The site on this target, a Knr4/Smi1-like domain-containing protein from Bacillaceae, poses a problem of mixed chemistry. Its helices set small hydrophobic patches among lysines and glutamates, so a nanobody must cover nonpolar surface without stranding the charges beside it.

Target: MNPIKAQIKEQIVEFPEYLSPLKVHSLKYLKYSSCIDLNDTIQIAHEPWNGVYSFAIRLFTPAKKSWISNYQKKFGLVIPKFYKDFLLITNGCSFYGLDLFGLPPSIQNENVLNRTDPEPLDLSTANVYWKNGYINTQEFFHFGGRQFSDDENIGYFIEGKNKIHAIKKDGEILFSRDTFTDFLKDELEISESIMKEDIPEDWWS

Starting nanobody: QVQLQESGGGLVQAGGSLRLSCAVSGITSPIEIRYWYRQAPGKQRELVAIIFDDGDTDYADSAKGRFTISRDNTKNTVYLQMDNLKPEDTAVYYCNALVLTGEYWGQGTQVTVSS

A model of the two together, with the target as the first chain:
């Protein structure tokens, strides 16, 4: 067993049950080339055809409680509880076109060991600036996104404590989910379907 | 309701073999991944073996070459064949069934390896 894959596997297996979709999909792709980068980001399924440092799946090192507290105070933001709990497990993630936002260490006045290694997209930028590009979303919390085409950018938003909406820039709600688990199940299945369409099986290493 | 039942544990002398079984009942979703965990007294639990829905397997370094995970889909059962057992393999062994929206654990079965 590759020691790095064993370490990644142990971390993912410890994710709580409500993250089962993320556990299943991440463990399935761990058979391909994977690493932990200098920022301690878990990177799964290397994609050399997209770039030397491209990976299909990124699970960022857990956020610190102090980062969450400082963000909420600094920007006047209230992060929904279930998403705070998620950030303490993985500080956002990317999964082949799906981005779930986090709290970049570089914005936290932390030393960044390697500036070429990826960080999560920033929740404060999403809620202070990007959200303005979506009609009728000011009361929602912007936590993720997906880009399909110029007109088909999708933002993911939390209403209240738990309700999740996928919203286009023109304000159309494409769908809603009652739980984060159901949201992850459906979105990770979409990402996997797109990966299987885009990438021949024999390209993986 | 969903139940996982481990069996096949017991007392065995060093160098011996045991076969653990984990039968799953009541599950309505496809099982994507099944694995065995173990925990010795006073130690952190550790992953022992994984089997994926496509039949691929993987093992912890401590189990590689001695343990074999396998499945019988007609019985909805996963097995752990443990050969050349050592006293350090003494632990409670748990099976797991992972589906897309949930995770299920058995109650565990004790394996004790005497020197």
């Amino acid at each position: 067993m590759n020691p790095i894959k064993a370490q990644i596997k142990e971390q993912i297996v410890e994710f709580p049950e409500y993250l089962s979709p993320l556990k299943v999909h991440s463990l399935k792709y761990l058979k391909y080339s994977s690493c932990i980068d200098l920022n301690d980001t878990i990177q799964i399924a290397h994609e050399p055809w997209n770039g030397v440092y491209s990976f299909a799946i990124r699970l960022f090192t857990p956020a610190k409680k102090s980062w969450i507290s400082n963000y909420q105070k600094k920007f006047g933001l209230v992060i929904p509880k279930f998403y705070k709990d998620f950030l303490l497990i993985t500080n956002g993630c990317s999964f082949y076109g799906l981005d779930l936002f986090g709290l970049p260490p570089s914005i936290q006045n932390e030393n960044v060991l390697n500036r070429t290694d990826p960080e999560p997209l920033d929740l404060s930028t999403a809620n202070v600036y990007w959200k303005n590009g979506y009609i009728n979303t000011q009361e929602f919390f912007h936590f993720g996104g997906r880009q399909f085409s110029d007109d088909e950018n999708i933002g993911y938003f939390i209403e209240g404590k738990n309700k999740i909406h996928a919203i286009k820039k023109d304000g159309e709600i494409l769908f809603s989910r009652d739980t984060f688990t159901d949201f992850l199940k459906d979105e990770l299945e979409i990402s996997e379907s797109i990966m299987k369409e885009d990438i021949p099986e024999d390209w993986w290493s | 309701q969903v139940q996982l039942q481990e069996s096949g544990g017991g007392l065995v002398q060093a160098g011996g073999s045991l076969r653990l079984s984990c039968a799953v009942s009541g599950i309505t979703s496809p099982i994507e991944i099944r694995y065995w965990y173990r925990q010795a007294p006073g130690k952190q639990r550790e992953l022992v073996a994984i089997i994926f829905d496509d039949g691929d397997t993987d093992y912890a370094d401590s189990a590689k070459g001695r343990f074999t995970i396998s499945r019988d889909n007609t019985k909805n059962t996963v097995y752990l064949q443990m050969d050349n057992l050592k006293p350090e393999d003494t632990a409670v062994y748990y099976c797991n069934a992972l589906v897309l929206t949930g995770e299920y654990w058995g109650q565990g079965t004790q394996v004790t390896v005497s020197s």

All structures and binding effects here are computed, not measured. Numbering is sequential along each chain and follows no antibody scheme. Mutations are always in the nanobody, and each variant is compared with the parent, the best design so far.

At the start, the nanobody's CDR1 and CDR2 loops meet target L27 and K28, CDR2 also reaches target K9, and CDR3 lies along target S20, K23 and V24.

What happens when Y35L in CDR1 is combined with I50V and D58I in CDR2?

Result: The variant strongly outperforms the start in silico and becomes the parent. Y35 rested on target V13, which L35 only grazes, while position 50 moves from target K9 to V13. D58 touched target M1 and paired with K9; I58 instead lies against K9 and E10, whose side chains have nonpolar stems. As the pose shifts, binder D54 gains a salt bridge to target K9, F52 also meets that lysine, and binder E32 loses target V24 and K28. This comparison cannot apportion credit among the mutations.

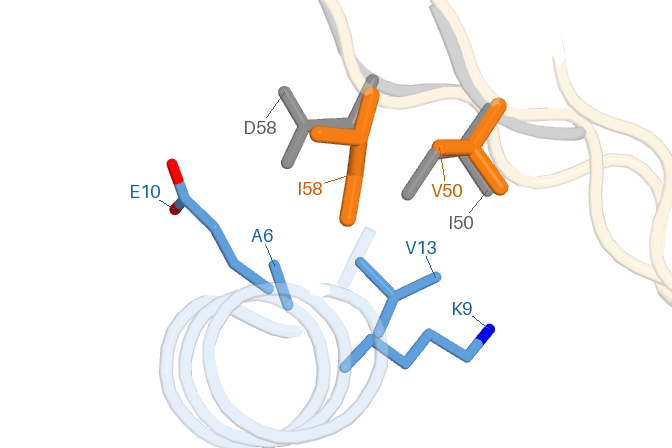
D58I and I50V near target K9, E10 and V13, with the old binder laid onto the new pose (old side chains gray, new orange, target blue). Dashes in these pictures mark polar contacts in a single prediction; the text follows the consensus of the predictions, so the two can differ.

Can CDR2 take an aromatic ring through D54Y?

Result: The mutation is predicted to be highly deleterious. D54 formed a salt bridge with target K9, and with tyrosine the model finds no reliable binding mode. Lost charge, added bulk or both could be responsible.

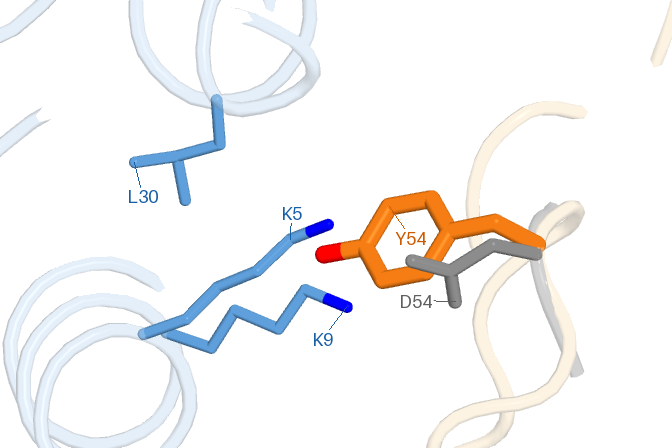
D54Y near target K5, K9 and L30, laid onto the parent's pose.

What does adding a hydroxyl in CDR2, with F52Y, do?

Result: By the model, binding becomes much less likely. F52 lay against target K9 and L27, whereas the tyrosine variant cannot be placed with confidence. There may be no room or polar partner for the hydroxyl.

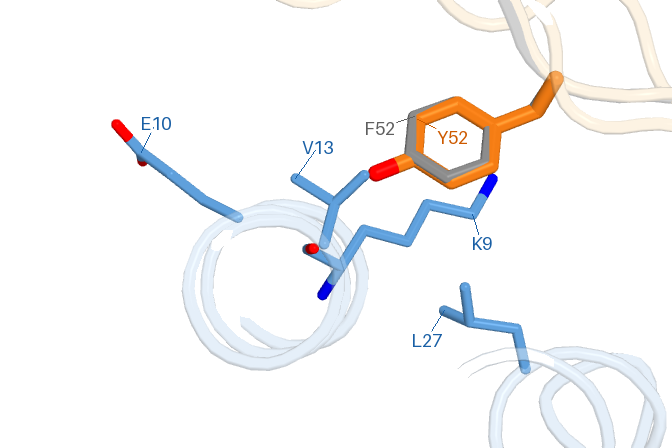
F52Y near target K9, V13 and L27, laid onto the parent's pose.

How does a flexible amide, F52Q, fare there?

Result: It underperforms badly in silico. The ring that covered target K9 and L27 is gone, and no dependable pose emerges. Glutamine is probably a poor substitute for a flat, nonpolar face.

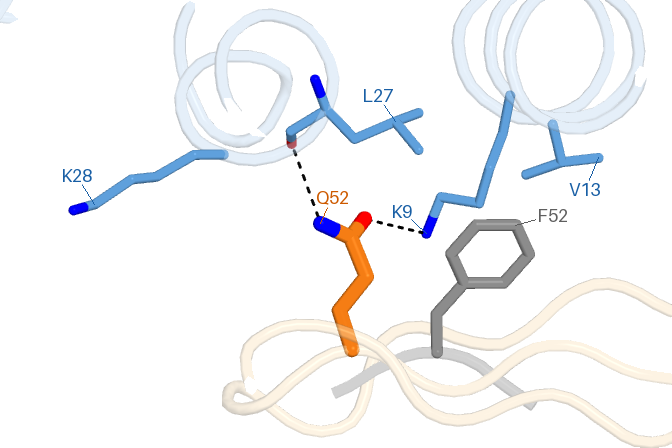
F52Q with target K9, V13, L27 and K28.

What follows from D54N, which keeps the shape but removes the charge?

Result: The predicted loss is large. The salt bridge to target K9 dwindles to a faint touch, although binder F52 gains target V13. Since asparagine is about the size of aspartate, charge appears to be what counts.

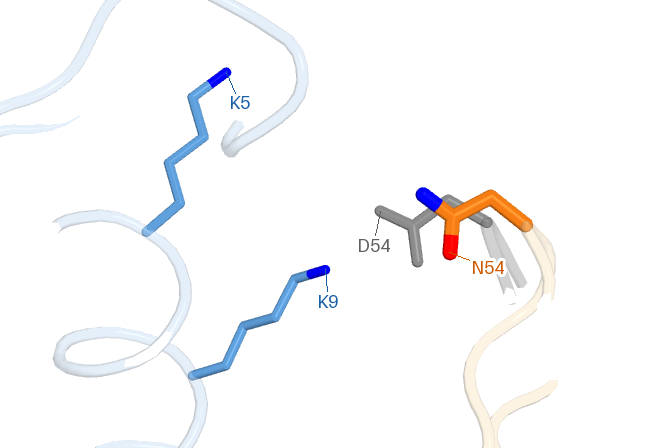
D54N with target K5 and K9.

In CDR3, what is the effect of E103A?

Result: The variant is far less likely to bind, by the model. E103 hydrogen-bonded to target S20 and paired with K23, while sitting near the like-charged E17. Alanine keeps only contact with E17, and binder L98 loses target S20. The polar bonds seem to be worth more than relief from repulsion.

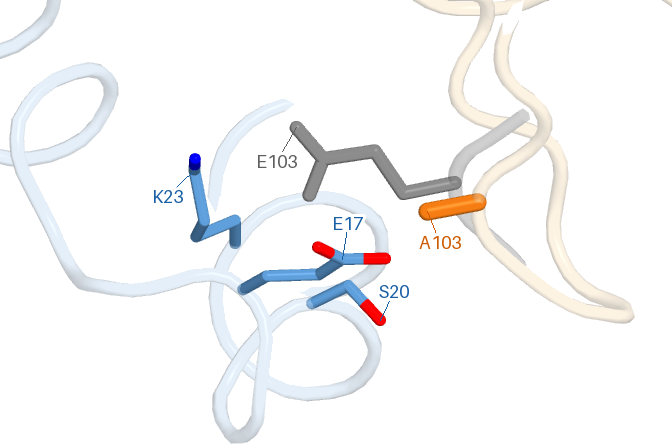
E103A with target E17, S20 and K23.

How does lengthening a CDR2 acid, with D56E, turn out?

Result: It is predicted to be strongly deleterious. Both acids touch target M1 and form a salt bridge with K9, but binder V50 now loses target V13. The longer side chain might displace the loop, though these contacts hardly account for so large a drop.

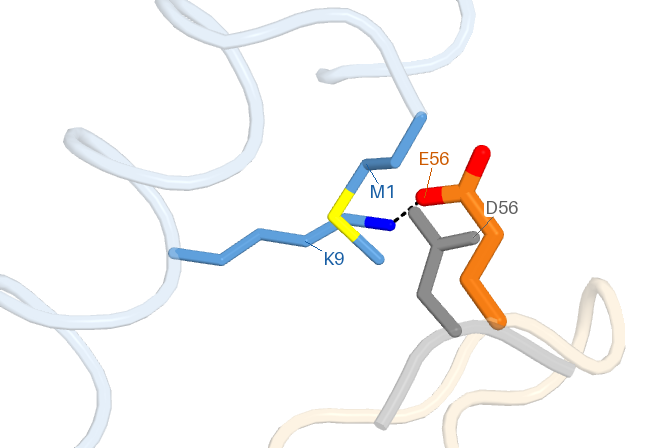
D56E with target M1 and K9.

What comes of L98Y in CDR3?

Result: This variant falls far below the parent in silico. L98 nestled against target S20, K23 and V24, and tyrosine leaves the pose uncertain. A rigid, polar-tipped ring may fit poorly against that helix.

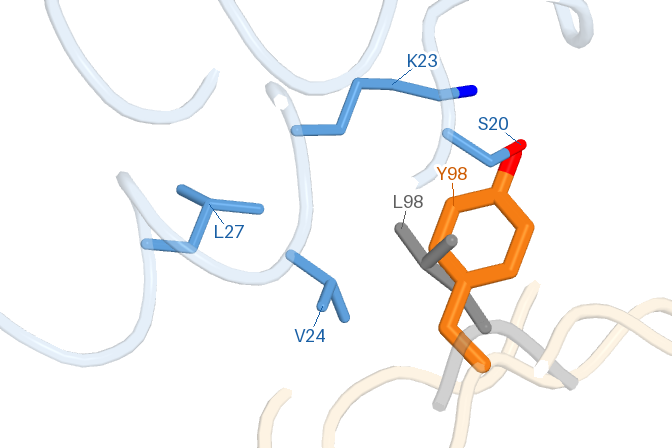
L98Y near target S20, K23 and V24, laid onto the parent's pose.

What if V50I restores the original CDR2 isoleucine?

Result: The model makes binding much less likely. Either residue contacts target V13, and binder F52 now reaches it too, so the contacts offer no explanation. The reversal does show that valine is favored in this parent.

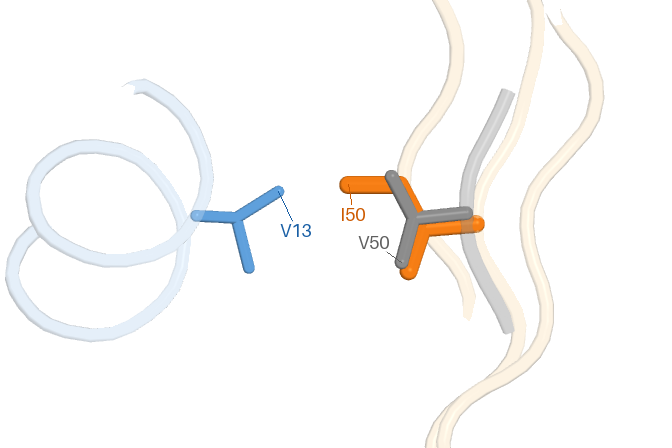
V50I with target V13.

How do F52Y and D56Q in CDR2 combine with T101W in CDR3?

Result: Together they are predicted to be very deleterious. In the parent, F52 covered target K9 and L27, D56 paired with K9, and T101 just brushed target K185. The variant has no trustworthy pose. F52Y did the same alone, so little can be learned about the other mutations.

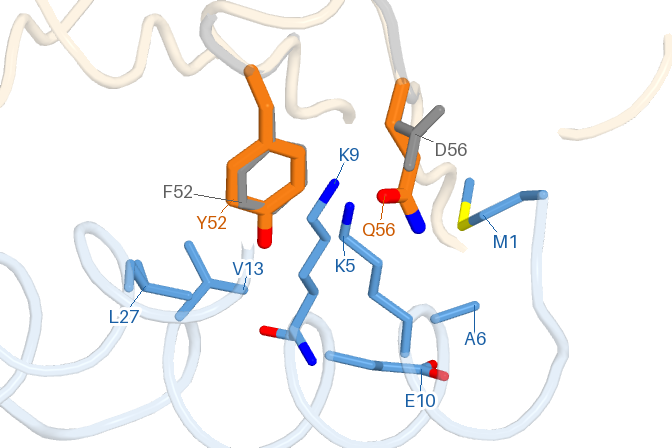
F52Y and D56Q near target M1, K9 and L27, laid onto the parent's pose.

What about D54E in CDR2, together with V99T and T101Y in CDR3?

Result: The variant underperforms in silico. E54 preserves the salt bridge to target K9, and positions 99 and 101 still only skim target V24 and K185. Contact with target V13 passes from binder V50 to F52. No single cause stands out.

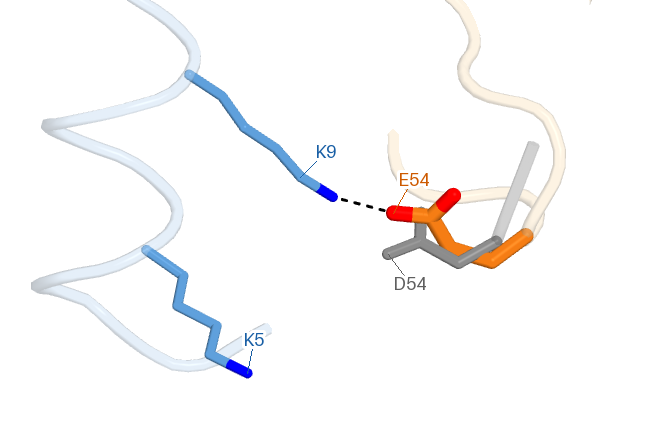
D54E with target K5 and K9.

What do the aromatic mutations I58Y in CDR2 and L98F and E103Y in CDR3 achieve?

Result: Binding is far less likely, by the model. They replace I58 against target K9 and E10, L98 against S20, K23 and V24, and the acid that bonded to S20 and K23. No convincing complex is found, perhaps through crowding and lost charge together.

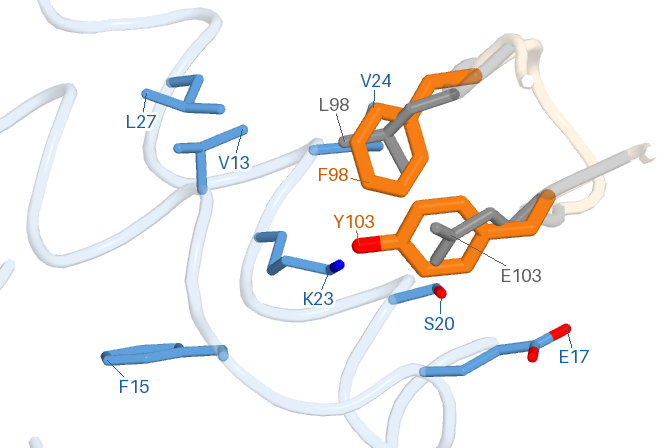
E103Y and L98F near target E17, S20, K23 and V24, laid onto the parent's pose.

How does the polar set of I58D, V99T and E103D compare?

Result: It underperforms by a wide margin in silico, and its placement is unreliable. Aspartate removes the nonpolar side chain beside target K9 and E10, and the shorter acid at 103 may struggle to reach target K23. V99 scarcely met target V24. Their separate effects remain unresolved.

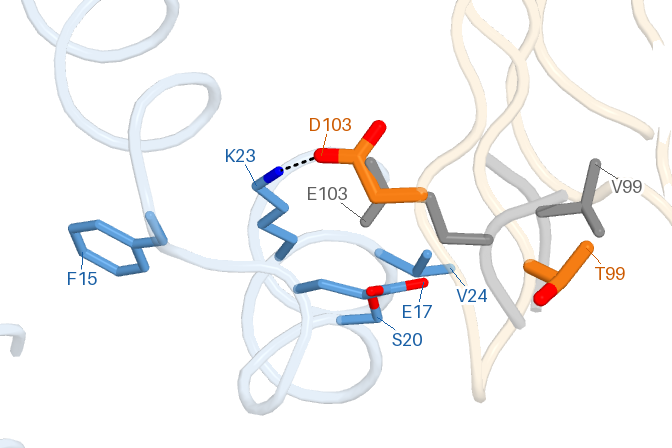
E103D and V99T with target E17, S20, K23 and V24.

In CDR1, what is the effect of I31W?

Result: The mutation is predicted to be beneficial, and this variant becomes the parent. Like isoleucine, tryptophan lies on target V24, L27 and K28, but its broad ring plausibly covers them more fully. Binder F52 gains target V13, while L98 loses target S20 and L100 loses target V24 and H25.

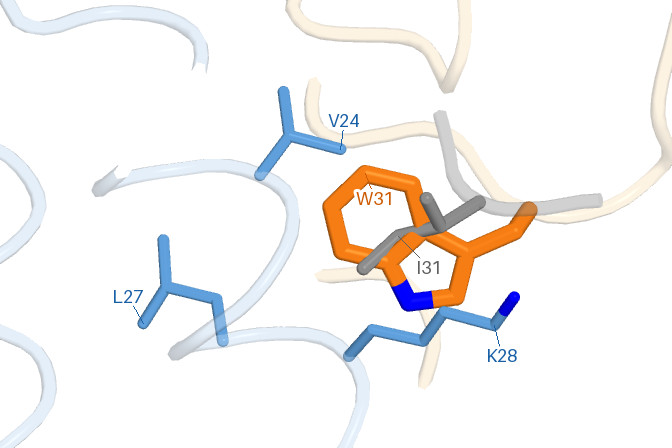
I31W with target V24, L27 and K28.

With W31 in place, what does D56N in CDR2 do?

Result: The variant drops well behind its parent in silico. Asparagine still touches target M1 but loses the salt bridge to K9, and binder I58 also leaves that lysine. Taken with D56E, this suggests that both charge and length matter here.

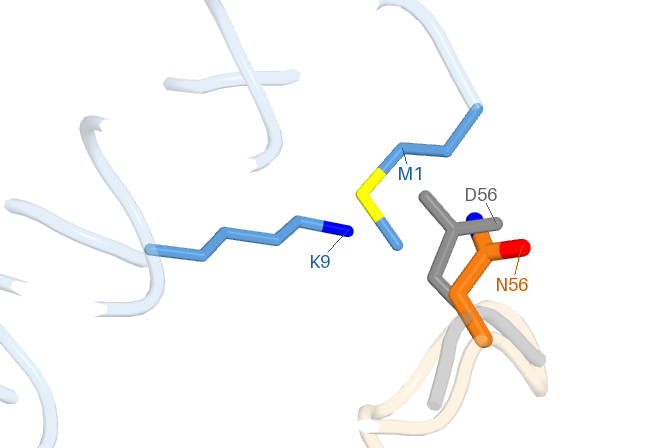
D56N with target M1 and K9.

Can an aliphatic side chain serve in CDR2, as in F52L?

Result: A large loss is predicted. F52 spanned target K9, V13 and L27, and leucine yields no credible pose. Alongside the tyrosine and glutamine variants, this points to a need for a ring that is wholly nonpolar.

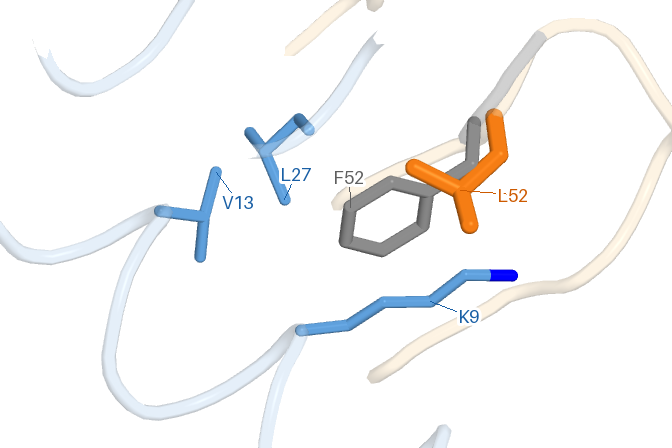
F52L near target K9, V13 and L27, laid onto the parent's pose.

What does T101Y in CDR3 do alone?

Result: By the model, the variant is much less likely to bind. Threonine and tyrosine both barely reach target K185, while binder L98 loses target K23. An indirect effect on the loop is possible, but the contacts leave the size of the loss unexplained.

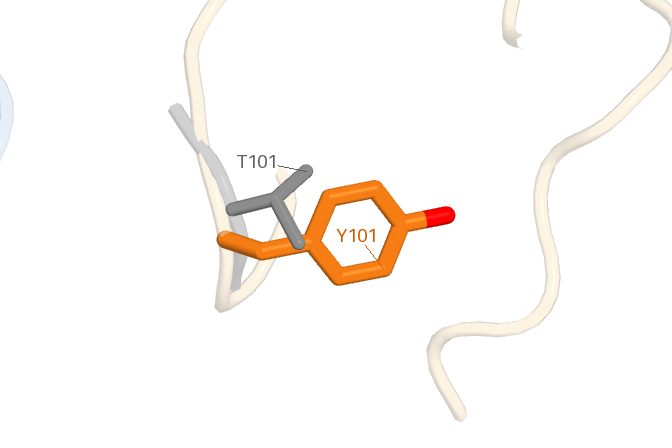
T101Y, with no target residue close enough to be drawn.

How does L100F in CDR3 fare?

Result: It underperforms the parent in silico. Leucine and phenylalanine both rest on target K28, so the ring finds no new partner. Why it does worse is not evident from the contacts.

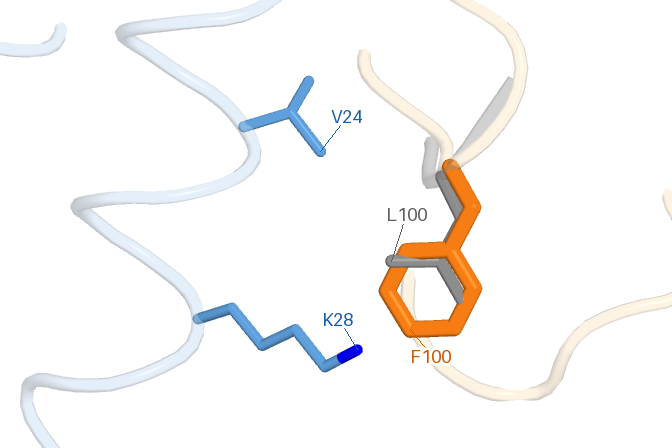
L100F with target V24 and K28.

The best design overall carries I31W, Y35L, I50V and D58I. It far outperforms the start in silico, and its interface is modelled with confidence.

Final nanobody: QVQLQESGGGLVQAGGSLRLSCAVSGITSPWEIRLWYRQAPGKQRELVAVIFDDGDTIYADSAKGRFTISRDNTKNTVYLQMDNLKPEDTAVYYCNALVLTGEYWGQGTQVTVSS

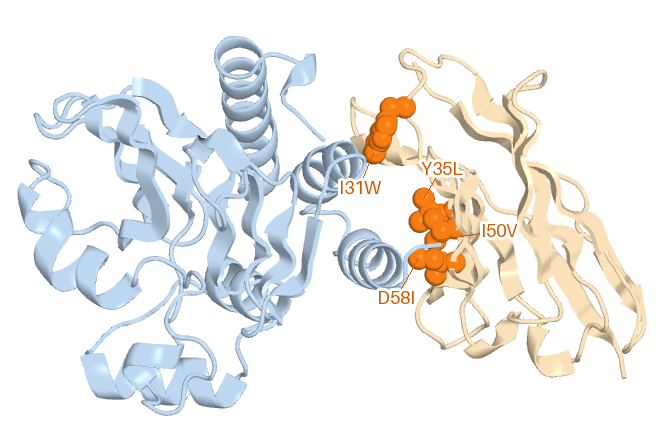
The final complex, with the target pale blue, the nanobody pale orange and side chains that differ from the start as orange spheres.

For this target, the predictions favor nonpolar cover flanked by well-placed acids. On the binder, that means tryptophan at 31 over target V24, L27 and K28, phenylalanine at 52 across target K9, V13 and L27, and leucine at 98 against target K23 and V24. Aspartates at 54 and 56 pair with target K9, and glutamate at 103 bonds to target S20 and K23. Valine is preferred to isoleucine at 50, while L35 and I58 are supported only as part of a combination.

The predictions argue against neutralizing those acids, lengthening D56, replacing F52, or putting the tested aromatic rings at 54, 98, 100 and 101. Extra bulk is favored only at 31, over the target's hydrophobic patch.